# Shaping a Nanobody Against a Streptomyces DUF4352 Protein

The target was a DUF4352 domain-containing protein from Streptomyces, possibly represented here by a single domain.

Target sequence: MSVTVVSAKYVTPAEVGTTNKPQGQYVELTLTMKDTGKSPARVMTYGNLKWEDSSTAAQDVTTLEGVGTGASLDTEYKPGQSVTGKLVLDVARKGGVLSYTYTEDPDAEAVFKVKLPSA

Starting nanobody (VHH) sequence: QVKLEESGGGSVQTGGSLRLTCAASGRTSSINRVGWFRQAPGKEREFVSGILWGGPITGYADSVKGRFTISRDNAKNTVDLQMNSLKPEDTAIYYCAAKVRVSEGGRRTVDRYWGQGTQVTVSS

The site lay mostly in loops, where the target presented acidic residues (D60, E65, E104), aromatic rings (Y46, Y102) and neutral polar groups (N48, T63, T103). Numbering is sequential along each chain and follows no antibody scheme.

All structures and binding effects described here came from computation rather than measurement. Each step tested one replacement in the nanobody against the best design so far, called the reference.

## 1. G to A at position 105

Here G to A at position 105, in CDR3, was examined. Predicted binding was essentially unaffected. Both residues hydrogen-bonded to target N20 through their backbone, so the added methyl group apparently offered nothing. The starting design remained the reference.

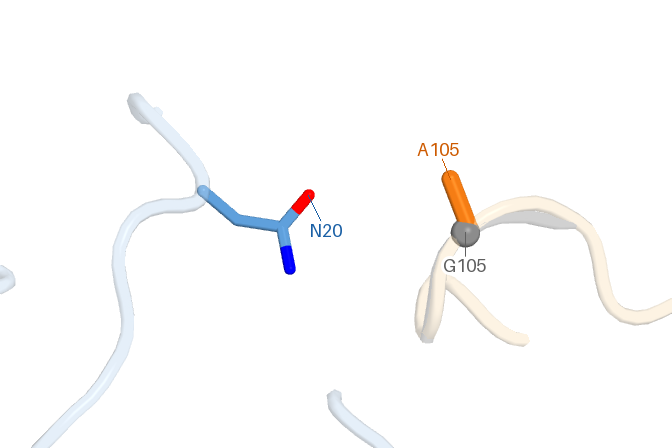
G to A at position 105 is shown near target N20, with the old residue gray, the new one orange and the target blue. Only one of the repeated predictions is pictured each time, with dashes for its possible hydrogen bonds; only those that persist from model to model count as bonds in the text.

## 2. R to S at position 108

R to S at position 108, in CDR3, greatly weakened predicted binding. Arginine had rested against target Y46, T63 and E65, hydrogen-bonding to T63 through both backbone and side chain. With serine, the nanobody could not be placed reliably, suggesting that the long side chain helped anchor the loop. R108 was retained.

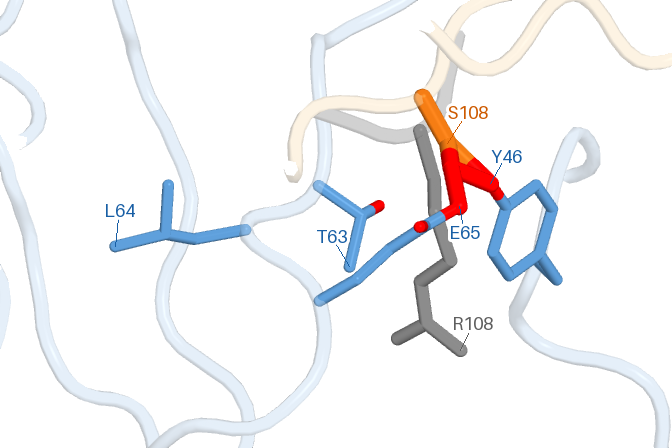
R to S at position 108 is shown with target Y46, T63, L64 and E65.

## 3. R to Y at position 112

R to Y at position 112, in CDR3, was a probable improvement in modelled binding. Arginine's salt bridge to target E104 gave way to a tyrosine that lay against target D60 and hydrogen-bonded to it. A neutral hydrogen-bond donor thus seemed to suit this acidic patch. Other contacts shifted too, with binder R108 gaining a salt bridge to target E65. The variant became the reference.

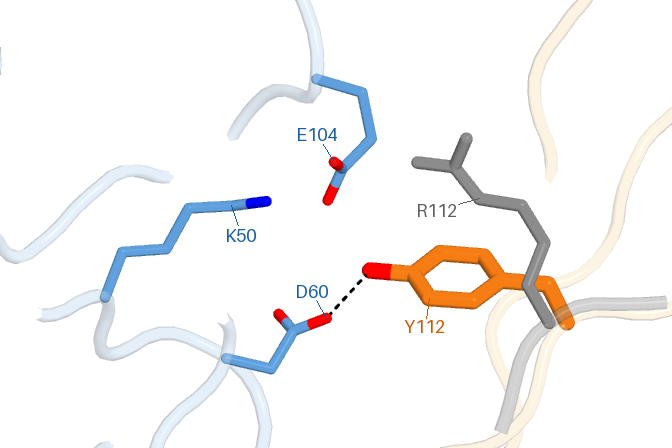
R to Y at position 112 is shown with target K50, D60 and E104.

## 4. N to L at position 32

Here N to L at position 32, in CDR1, was examined. Computed binding stayed about the same. Asparagine's hydrogen bond to the backbone of target Y46 was exchanged for leucine's contact with target G47, while binder R33 lost its bond to the backbone of target T103. The new packing may have offset these losses. N32 was kept.

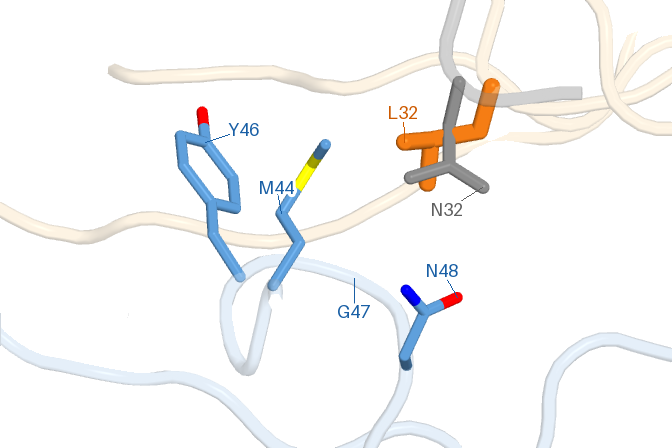
N to L at position 32 is shown with target M44, Y46, G47 and N48.

## 5. S to K at position 103

S to K at position 103, in CDR3, left predicted binding about unchanged. Serine had hydrogen-bonded to target E65, and lysine formed a salt bridge there. Binder R108, however, lost its own bridge to that glutamate, so the charge pairing may merely have changed hands. The reference stood.

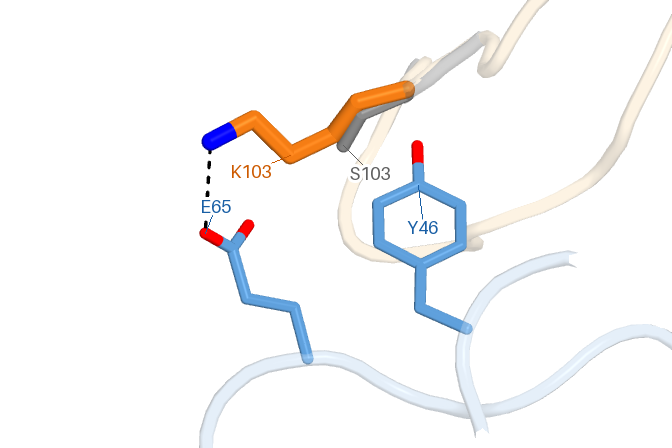
S to K at position 103 is shown with target Y46 and E65.

## 6. G to D at position 50

G to D at position 50, in CDR2, was a probable gain in predicted binding. Glycine had made no lasting contact with the target. Aspartate reached target T103, touching and hydrogen-bonding to it, and also bonded to the backbone of target E104. A carboxylate readily accepts bonds from hydroxyl and backbone NH groups, which may explain why it suited an acidic loop. Although binder R33 lost some contacts with that loop, D50 was carried forward.

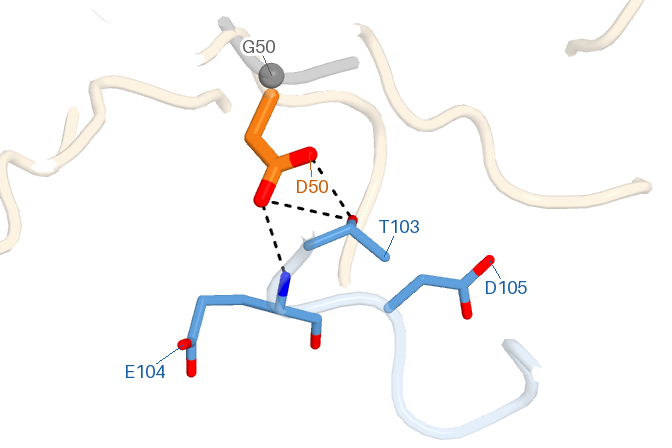
G to D at position 50 is shown with target T103, E104 and D105.

## 7. L to Y at position 52

Here L to Y at position 52, in CDR2, was examined. Modelled binding was enhanced by it. Leucine had touched target Y102; tyrosine preserved that contact while also meeting target N48 and hydrogen-bonding to it. Its hydroxyl-bearing ring plausibly served both the aromatic and the polar neighbor. Binder R33 also recovered contacts along target T101 to T103. Y52 joined the reference.

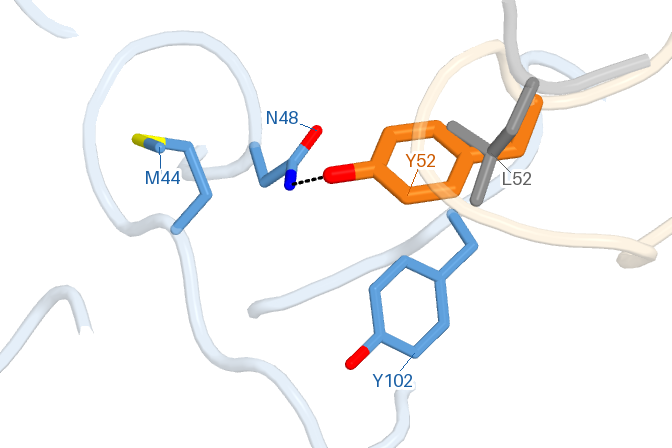
L to Y at position 52 is shown with target M44, N48 and Y102.

## 8. I to F at position 57

I to F at position 57, in CDR2, left computed binding much as it was. Both hydrophobic side chains leaned on target Y102, and the ring found no additional partner. I57 was retained.

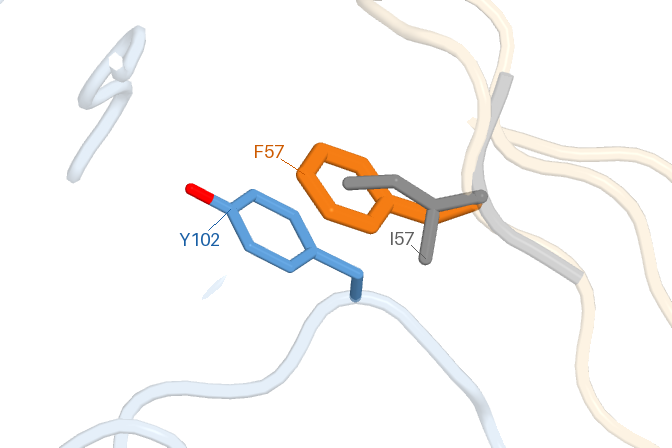
I to F at position 57 is shown with target Y102.

## 9. N to L at position 32, revisited

N to L at position 32, now alongside binder D50 and Y52, was a probable impairment of predicted binding. In this reference, asparagine hydrogen-bonded to target N48. Leucine gave up that bond and again touched target G47, while binder Y52 lost its packing against target N48. Disruption of this polar network may explain why a previously neutral replacement became costly. N32 stayed.

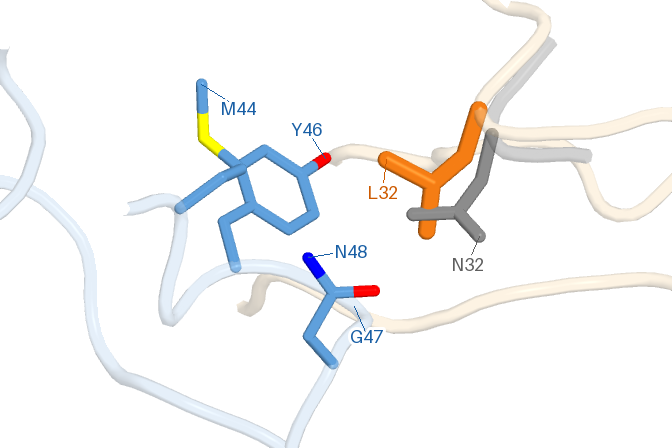
N to L at position 32 is shown among target M44, Y46, G47 and N48.

## 10. R to T at position 108

Here R to T at position 108 was examined. Predicted binding was sharply diminished. Threonine kept contact with target Y46 and E65 and the backbone bond to target T63, trading the side-chain bond to T63 for hydrogen bonds to E65. These local changes hardly explained so large a loss. Elsewhere, binder Y52 lost packing against target N48 and Y102, as did binder R101 against target Y46. As with serine, arginine's reach or charge may have been needed to seat the wider interface. The reference stood.

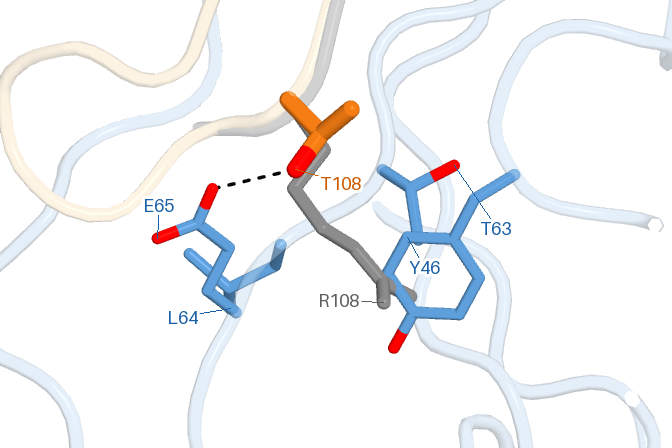
R to T at position 108 is shown with target Y46, T63, L64 and E65.

## 11. I to M at position 57

I to M at position 57 was a probable wash for modelled binding. Flexible methionine met target Y102 as isoleucine and phenylalanine had, suggesting that the exact hydrophobic shape mattered little. I57 was kept.

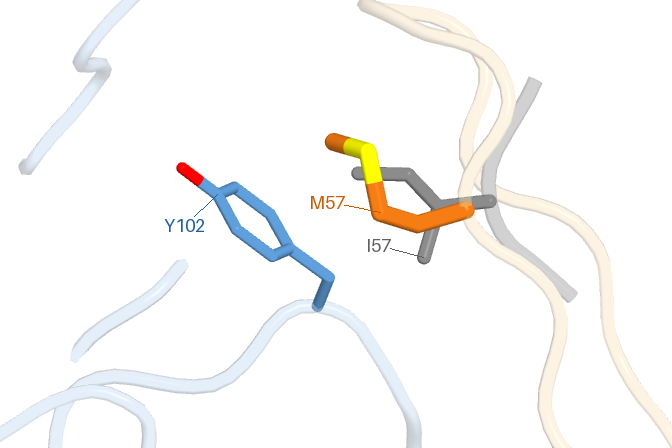
I to M at position 57 is shown with target Y102.

## 12. G to S at position 106

G to S at position 106, in CDR3, left predicted binding about unchanged. Serine preserved glycine's backbone bond to target E65 and added a hydrogen bond to target N20. That gain was perhaps cancelled as binder G105 lost its bond to target N20, and binder S103 its bonds to target Y46 and E65. G106 remained.

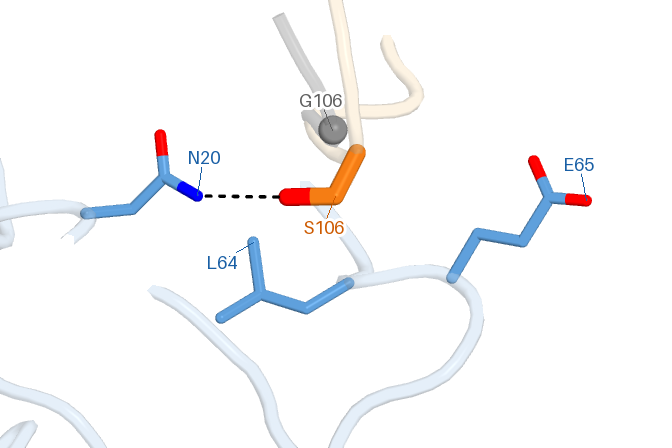
G to S at position 106 is shown with target N20, L64 and E65.

## 13. R to Q at position 107

Here R to Q at position 107, in CDR3, was examined. Computed binding was essentially unaffected. Glutamine lost arginine's salt bridge to target D90 but stayed against target T62 and also touched target N20. The bridge therefore appeared dispensable, or was compensated for. R107 stayed in the reference.

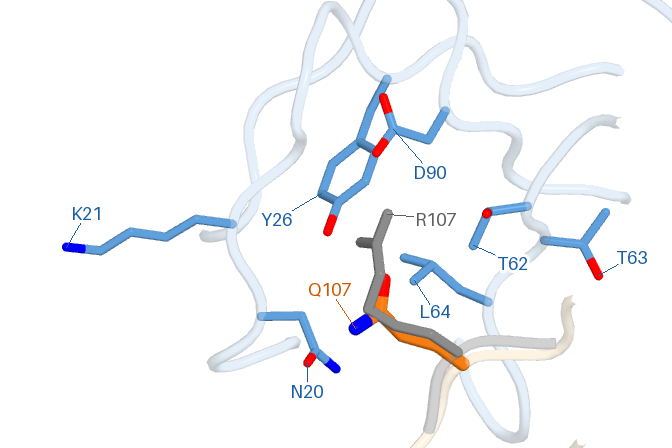
R to Q at position 107 is shown with target residues including N20, T62 and D90.

## 14. Y to H at position 112

Y to H at position 112 left predicted binding about level. Tyrosine by now touched and hydrogen-bonded to both target D60 and E104, whereas histidine kept only the bond to D60. A polar ring bonding to that aspartate may have been sufficient. Y112 was retained.

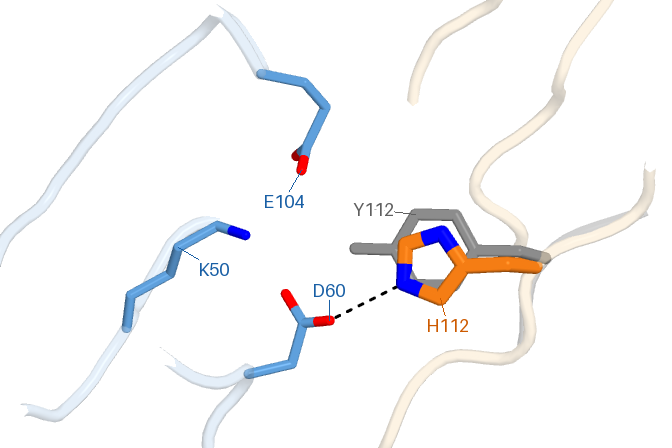
Y to H at position 112 is shown with target K50, D60 and E104.

## 15. D to S at position 50

D to S at position 50 was a probable impairment of modelled binding. Serine only grazed target T103 and E104, losing aspartate's hydrogen bonds. Like glycine, it seemed too short to engage the loop, although charge may also have mattered. D50 was kept.

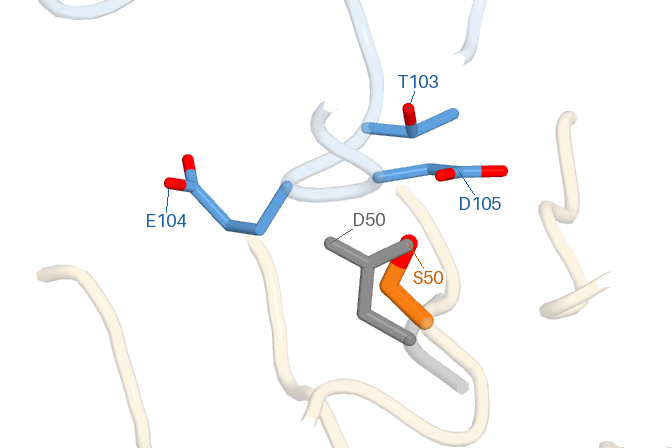
D to S at position 50 is shown with target T103, E104 and D105.

## The final design and the target's preferences

The best design combined R to Y at position 112, G to D at position 50 and L to Y at position 52. Its predicted binding was far better than that of the starting nanobody, and its interface was modelled with confidence.

Final sequence: QVKLEESGGGSVQTGGSLRLTCAASGRTSSINRVGWFRQAPGKEREFVSDIYWGGPITGYADSVKGRFTISRDNAKNTVDLQMNSLKPEDTAIYYCAAKVRVSEGGRRTVDYYWGQGTQVTVSS

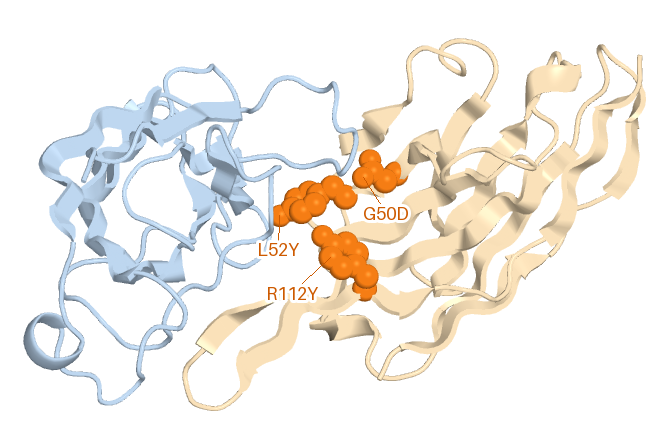
The final complex is shown with the target pale blue, the nanobody pale orange and the side chains that differ from the start as orange spheres.

The predictions favored a binder anchored by arginine at position 108, against target Y46, T63 and E65. They also favored aspartate at 50 to bond with target T103 and the E104 backbone, tyrosine at 52 to span target N48 and Y102, and a polar ring at 112, tyrosine or histidine, to bond with target D60. In that setting, asparagine was preferred at 32. Binder R33 and K99 formed salt bridges to target E104 but were never varied.

Binder position 57 accepted each hydrophobic residue tried, and the replacements at 103, 105, 106 and 107 made little predicted difference. The choices to avoid, according to the predictions, were short hydroxyl side chains at 108 above all, glycine or serine at 50, and leucine at 32 once D50 and Y52 were in place.